Designing a nanobody against an AraC-type domain

A phenylalanine on a surface loop, beside a tyrosine-rich stretch of chain, marks the site on this target, an AraC-type arabinose-binding/dimerisation domain-containing protein from Bacillota. Every structure here is computed, and every outcome reflects a predicted interface rather than a measured affinity.

Target sequence: MVEQIFKLTGGNDKVVEKVILDENLHYMHVIINQSDGFPEHFTNAVVYMTVVRGIVSLKLSDQDYYAYPAGTVLKIPINTKMVLNNFNPETLELILIKAPPPAELPE

Starting nanobody (VHH): QVQLVETGGGLVQPGGSLRLSCTASGFTTPSTYEYWVRQAPGKGLEWLSGIDVSDGSTSYARSVKGRFTISRDNAKNTLYLQMNSLQPDDTAVYFCVKEIVLDDGLWSKLYWGQGTQVTVSS

Predicted starting complex, target first:
Amino acid sequence: MVEQIFKLTGGNDKVVEKVILDENLHYMHVIINQSDGFPEHFTNAVVYMTVVRGIVSLKLSDQDYYAYPAGTVLKIPINTKMVLNNFNPETLELILIKAPPPAELPE
Amino acid sequence: QVQLVETGGGLVQPGGSLRLSCTASGFTTPSTYEYWVRQAPGKGLEWLSGIDVSDGSTSYARSVKGRFTISRDNAKNTLYLQMNSLQPDDTAVYFCVKEIVLDDGLWSKLYWGQGTQVTVSS
């Protein structure tokens, strides 16, 4: 087959997985529960974030927190200060694409 | 101007109880979701409990389920958190949060109170 097939981990357990890491992009899949989040860090690439299910709460740069429901796509610039939380009872599931990819693999 | 004010924090012995209150004023747009978050010293933010304003349904983090009760008094525009069986690990600053959907909303703005300190120690 000419296509490559990748399977996202299902369910509600915490997942941070690197689905595709190639010269064109890095494709990340994240599942986090209501007490999880990512502490303050700076983005190392432009991030295209899709909210697949749940609601993501983001504090970007010096802005206040905003919440984005499923079906939202955000484009977040490189070198953006970011705090990411799930402040809702529903499982939060995200797709994050870094394009162009960072010079080194994301952690 | 919009304002959220938490009250009811303080020093309490292990096993004790406190009731936190959060009074909202100046909001002209109804909220969809209101909740409590805490931040223990040197720790990140932890969601505790929320209430859906439209139907009154409530949810709780596993760490507080059975000990904490969220409620709302619509007439007073006040959110409550009854905290029972408090332990030293519950020591934190407690924030109320009000979620307001922006016009025709694909997203919401979160409004935070300044927080109230809860200290559990003997």

Numbering runs sequentially along each chain, without an antibody scheme. Initially, target Phe87 lies against binder Tyr35 of CDR1 and framework residues Val37, Leu45, Trp47 and Trp112. The binder's CDR3 runs alongside target Asp64 to Tyr68, pairing backbone to backbone. Each step makes substitutions in the incumbent, the best binder so far.

Step 1. What happens with Tyr35Leu in CDR1 and Ser108Leu and Leu110Ile in CDR3?

Result: Predicted binding is greatly reduced. In the incumbent, Tyr35 rests on target Phe87, while Ser108 and Leu110 make backbone hydrogen bonds with target Ala67 and Tyr65, respectively. The variant cannot be placed reliably, so its contacts are unknown.

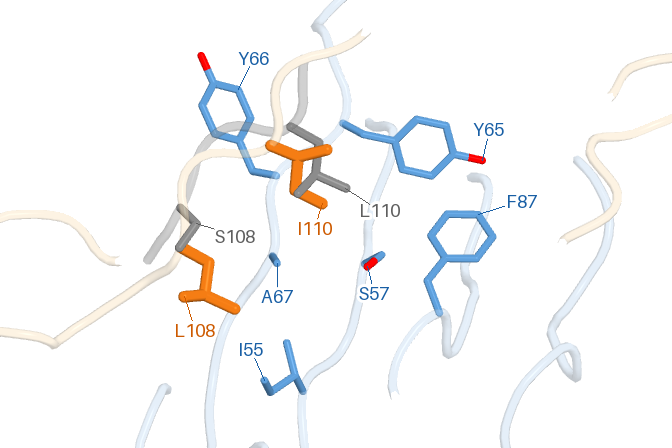
Leu110Ile and Ser108Leu near target Tyr65, Ala67 and Phe87, with old side chains gray, new ones orange and target residues blue. Dashes in these pictures mark polar contacts in a single prediction; the text goes by what most predictions agree on, which may be fewer bonds.

Step 2. How do Tyr35Phe and Leu110Tyr fare?

Result: The variant is predicted to bind far worse, and its position is uncertain. It removes a hydroxyl from a ring touching target Phe87 and enlarges the side chain against target Tyr65. Either change could be responsible.

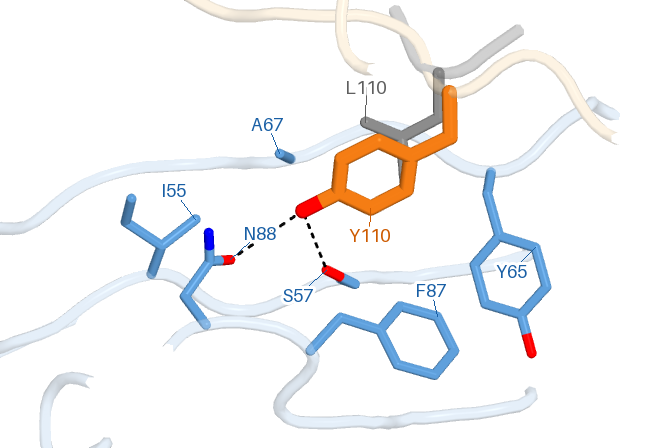
Leu110Tyr with target Tyr65, Ala67 and Phe87.

Step 3. What follows from Ser59His in CDR2 with Ser108Met and Lys109Tyr in CDR3?

Result: A much weaker binder is expected, with no dependable model of the complex. Ser59 originally contacts target Pro89, and Lys109 forms a salt bridge with target Asp64. Uncharged tyrosine cannot keep that bridge, which may contribute.

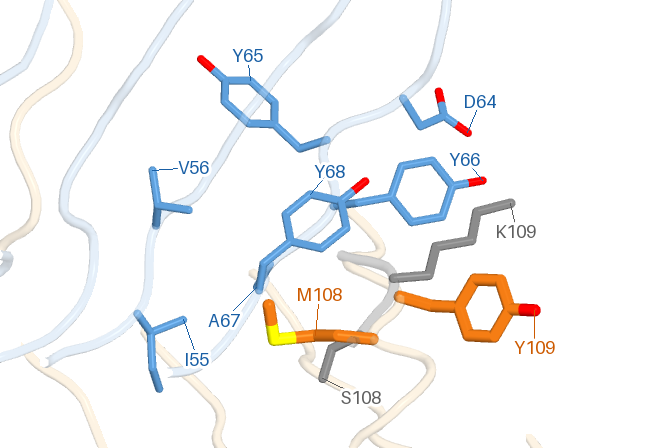
Lys109Tyr and Ser108Met laid onto the incumbent's pose, near target Asp64, Tyr66 and Ala67.

Step 4. What do Glu99Gln, Val101Pro and Leu102Met do in CDR3?

Result: Predicted binding is improved, and this design becomes the incumbent. Gln99 keeps glutamate's faint contact with target Ala67 and Asn88 and also brushes target Ile55. Position 101 has no lasting contact either way, and position 102 loses a light touch on target Tyr66. These contacts explain little, though removing a charge or stiffening the loop with proline might help.

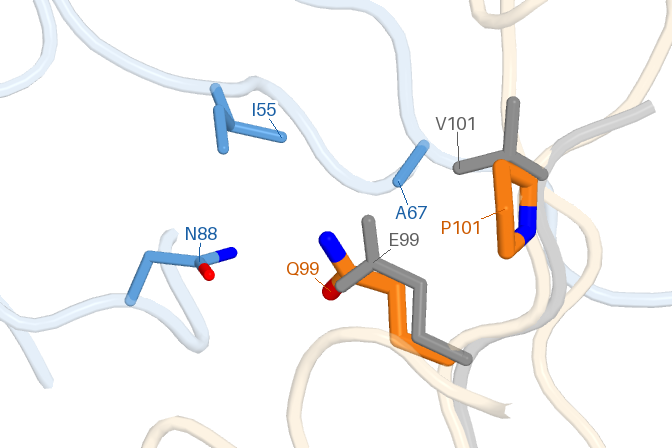
Glu99Gln and Val101Pro with target Ile55, Ala67 and Asn88.

Step 5. How does the incumbent respond to Tyr33His in CDR1 and Gln99Ser?

Result: It is predicted to bind much more weakly, and no trustworthy arrangement emerges. Tyr33 lies against target Asn88 and Pro89 in the incumbent, and Gln99 just reaches that same asparagine. The smaller replacements may cover this loop less well.

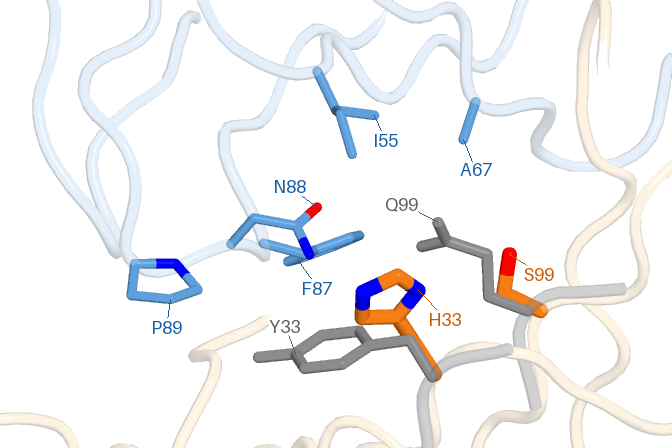
Tyr33His and Gln99Ser near target Phe87, Asn88 and Pro89.

Step 6. What about Thr32Val in CDR1, Asp55Ser in CDR2 and Gln99Asn?

Result: Predicted binding is reduced. Binder positions 32 and 55 make no consistent contact before or after. Asn99, a carbon shorter than glutamine, still grazes target Ala67 but misses target Ile55 and Asn88. That lost reach may matter, despite new packing elsewhere by binder Trp47 and Leu110.

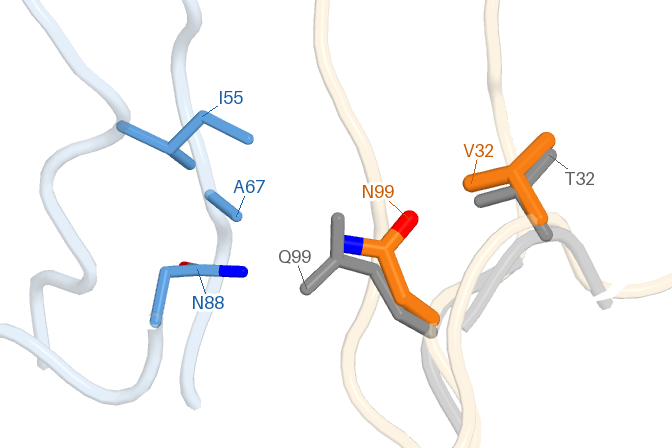
Gln99Asn and Thr32Val with target Ile55, Ala67 and Asn88.

Step 7. What comes of pairing Ser59Leu with Leu110Tyr?

Result: This is expected to be a far weaker binder, with no reliable placement. In the incumbent, Ser59 only skims target Pro89, whereas Leu110 sits against target Tyr65. As in step 2, tyrosine may be too bulky at 110, but it is not tested alone.

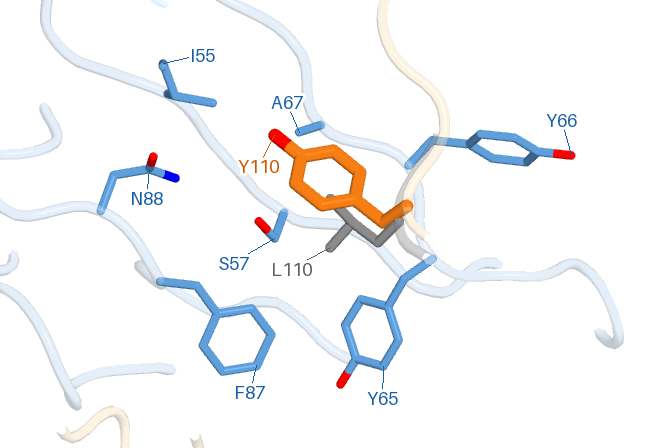
Leu110Tyr overlaid on the incumbent's pose, beside target Tyr65, Ala67 and Phe87.

Step 8. What is the effect of Tyr33Phe with Gly105Met in CDR3?

Result: Predicted binding is sharply reduced. Without the hydroxyl, Phe33 keeps target Pro89 but loses target Asn88, and Met105 gives up glycine's slight contact with target Pro69. Binder Val37 and Leu45 also leave target Phe87. This suggests a shifted interface that new hydrogen bonds from binder Tyr35 and Ser59 do not make up for.

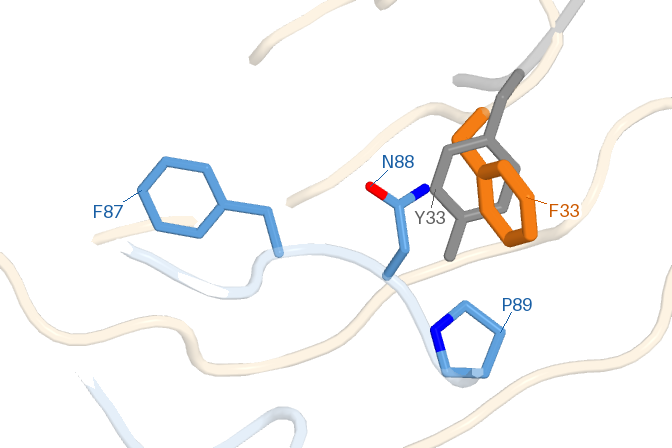
Tyr33Phe beside target Phe87, Asn88 and Pro89.

Step 9. How do Tyr33Asn and Lys109Tyr work together?

Result: The design is predicted to bind far worse. Its contacts cannot be established, but it lacks both the ring that meets target Asn88 and Pro89 and the charge that pairs with target Asp64. Both losses are plausible causes.

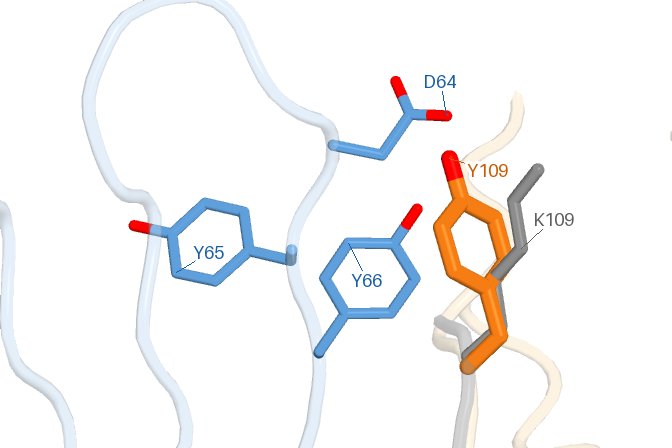
Lys109Tyr superimposed on the incumbent's pose, near target Asp64, Tyr65 and Tyr66.

Step 10. Where do Tyr35His and Ser108Asp lead?

Result: A much weaker binder is expected, and its orientation is unresolved. Histidine offers target Phe87 a smaller, more polar partner than tyrosine does. Aspartate adds a charge where the binder pairs with the backbone of target Ala67. Either might suit this largely nonpolar surface poorly.

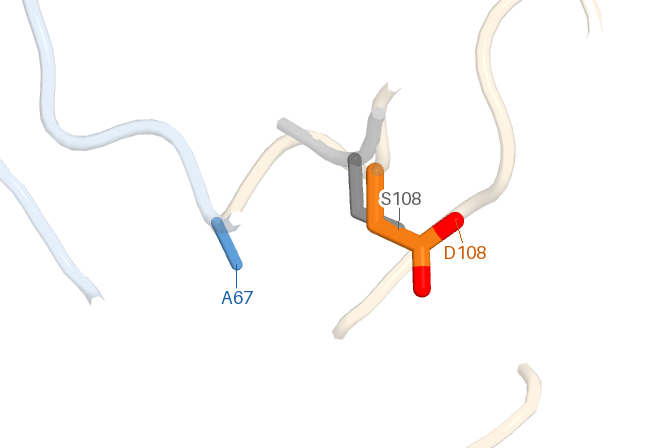
Ser108Asp laid onto the incumbent's pose, beside target Ala67.

Step 11. What happens with Gln99Ser and Leu110Phe?

Result: The variant is predicted to bind far more weakly. Ser99 loses glutamine's light contacts. Phe110 keeps its hold on target Tyr65 and adds target Ser57, Ala67 and Phe87. However, binder Val37 and Leu45 lose target Phe87, and binder Tyr33 loses target Pro89. The larger ring may gain its contacts at its neighbours' expense.

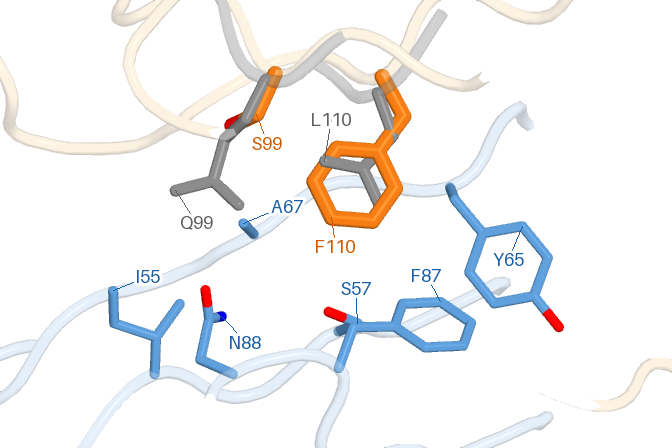
Leu110Phe and Gln99Ser with target Ser57, Tyr65, Ala67 and Phe87.

Step 12. How does CDR3 take Gln99Leu, Gly105Ile and Leu106Tyr?

Result: Predicted binding is greatly reduced. Leu99 settles against target Ala67, Ile105 loses touch with target Pro69, and Tyr106, like the leucine it replaces, makes only glancing contacts. Binder Trp47 and Leu110 gain packing, but Tyr33 and Val37 detach from the target's Phe87 to Pro89 loop, which may matter more.

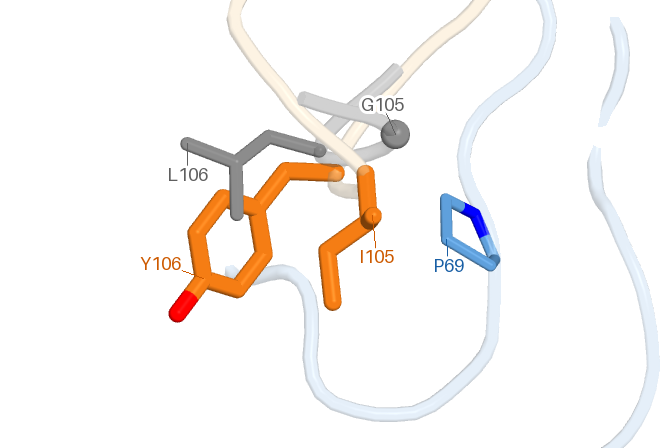
Leu106Tyr and Gly105Ile near target Pro69.

Step 13. What do Leu106Phe and Ser108Asn bring?

Result: The design is predicted to bind much worse. Phe106 grazes target Pro69 but no longer target Thr72. Asn108 keeps the backbone pairing with target Ala67 and adds a side-chain hydrogen bond to that backbone. The contacts do not explain so large a loss.

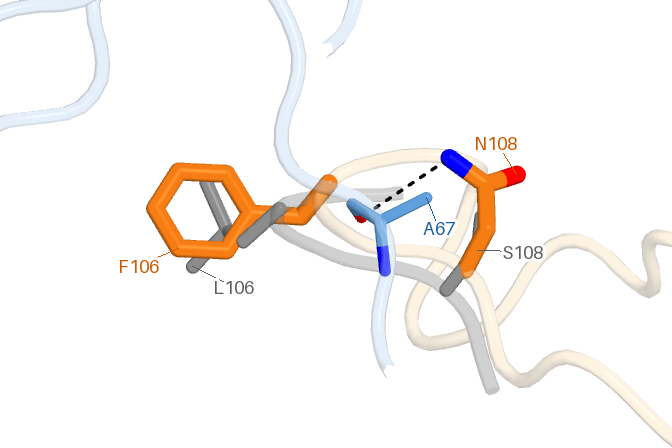
Ser108Asn and Leu106Phe with target Ala67.

Step 14. How do Ser59Thr, Leu106Thr and Leu110Ile compare with the incumbent?

Result: A weaker binder is expected. Thr59 meets target Pro89 more fully, and Thr106 retains faint contact with target Pro69 and Thr72. Ile110 keeps its bond and packing with target Tyr65 while adding target Tyr66 and Ala67. These gains leave the decline unexplained.

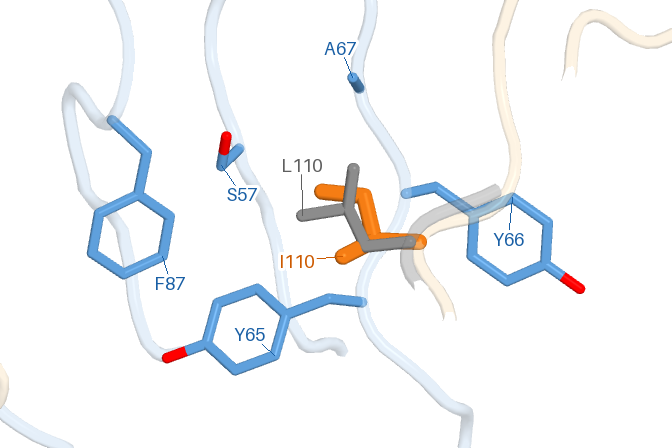
Leu110Ile beside target Tyr65, Tyr66 and Ala67.

Step 15. What if Leu110Ile comes with Ser59Met instead?

Result: Predicted binding is reduced. Ile110 makes the same contacts as in step 14. Met59 now rests on target Pro89, while binder Tyr33 trades that proline for a hydrogen bond to the backbone of target Phe87. Isoleucine's branch near the backbone may fit less well, but both steps also enlarge position 59, so the effects cannot be separated.

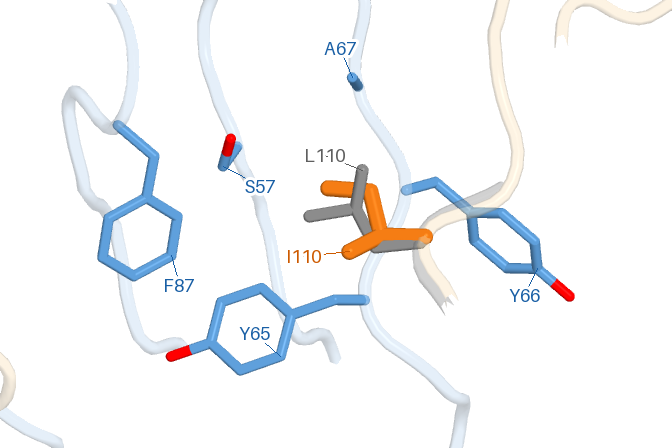
Leu110Ile among target Ser57, Tyr65, Tyr66, Ala67 and Phe87.

Step 16. What follows from Gln99Thr, Lys109Ile and Leu110Met?

Result: The variant is predicted to bind far more weakly. Thr99 falls out of contact, and Ile109 loses the salt bridge to target Asp64. Met110 touches more of the target than leucine does but lacks the backbone bond to target Tyr65, and binder Tyr33 leaves target Asn88 and Pro89. Extra hydrophobic contact seems a poor exchange for these interactions.

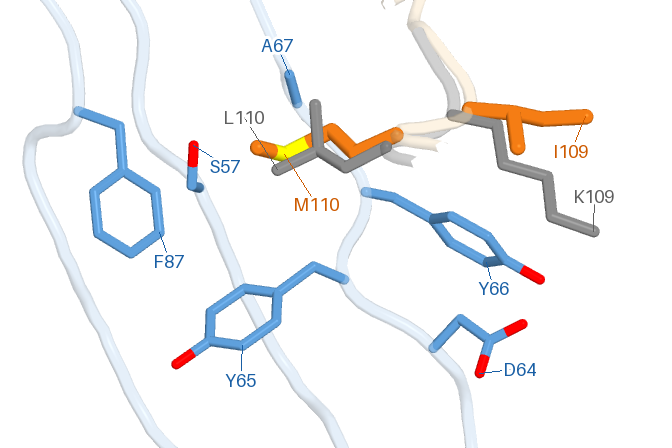
Leu110Met and Lys109Ile near target Asp64, Tyr65, Tyr66 and Phe87.

Step 17. What is the effect of Ile100Pro and Leu106Ser in CDR3?

Result: The design is predicted to bind more tightly and becomes the incumbent. Position 100 has no lasting contact before or after, and Ser106 remains peripheral, brushing target Tyr68, Pro69 and Thr72. Elsewhere, binder Met102 now nestles against target Ile55 and Pro69, and binder Tyr33 hydrogen-bonds to target Gln34, although binder Trp47 loses its bond to the backbone of target Phe87. Adjacent prolines might shape the loop to present Met102, or the smaller serine might make room.

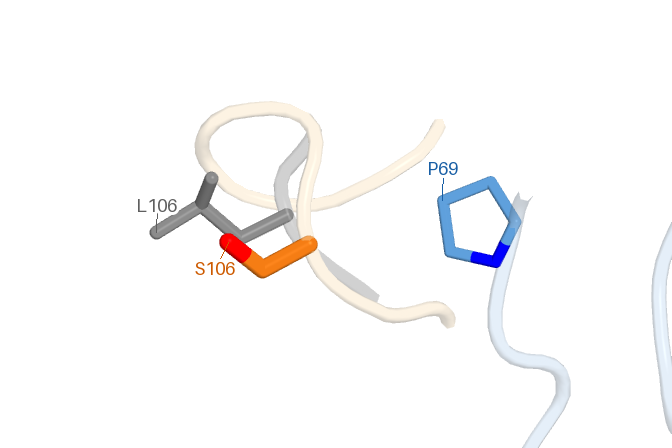
Leu106Ser beside target Pro69.

The best design overall comes from step 17 and carries Glu99Gln, Ile100Pro, Val101Pro, Leu102Met and Leu106Ser. It is predicted to bind far better than the starting nanobody, with moderate confidence in its modelled interface.

Final sequence: QVQLVETGGGLVQPGGSLRLSCTASGFTTPSTYEYWVRQAPGKGLEWLSGIDVSDGSTSYARSVKGRFTISRDNAKNTLYLQMNSLQPDDTAVYFCVKQPPMDDGSWSKLYWGQGTQVTVSS

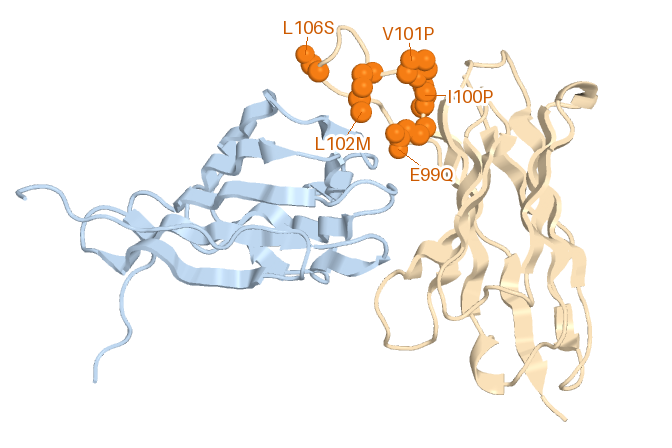
The final complex, with the target pale blue, the binder pale orange and side chains that differ from the start as orange spheres.

The predictions favor an aromatic and aliphatic cradle for target Phe87, built from binder Tyr35, Val37, Leu45, Trp47 and Trp112. Beside it, binder Tyr33 supplies a ring for target Asn88 and Pro89 and a hydrogen bond for target Gln34. Along the target's tyrosine-rich strand, they favor aromatic Trp107, small Ser108, positively charged Lys109 facing target Asp64, and medium-sized, hydrophobic Leu110, with backbone pairing intact at 108 and 110. Earlier in CDR3, the favored combination has Gln99, whose amide reaches target Asn88 for a hydrogen bond, prolines at 100 and 101, nonpolar Met102 against target Ile55, Ala67 and Pro69, and serine at 106.

No substitution is tested alone, so each preference is an inference. On that basis, the predictions argue against replacing binder Tyr33 or Tyr35, shortening Gln99, removing the charge at 109, enlarging 59, 105 or 108, and placing rings at 106 or 110. They favor keeping the grip on the target's Phe87 loop and neighbouring strand over adding contacts with bulkier side chains.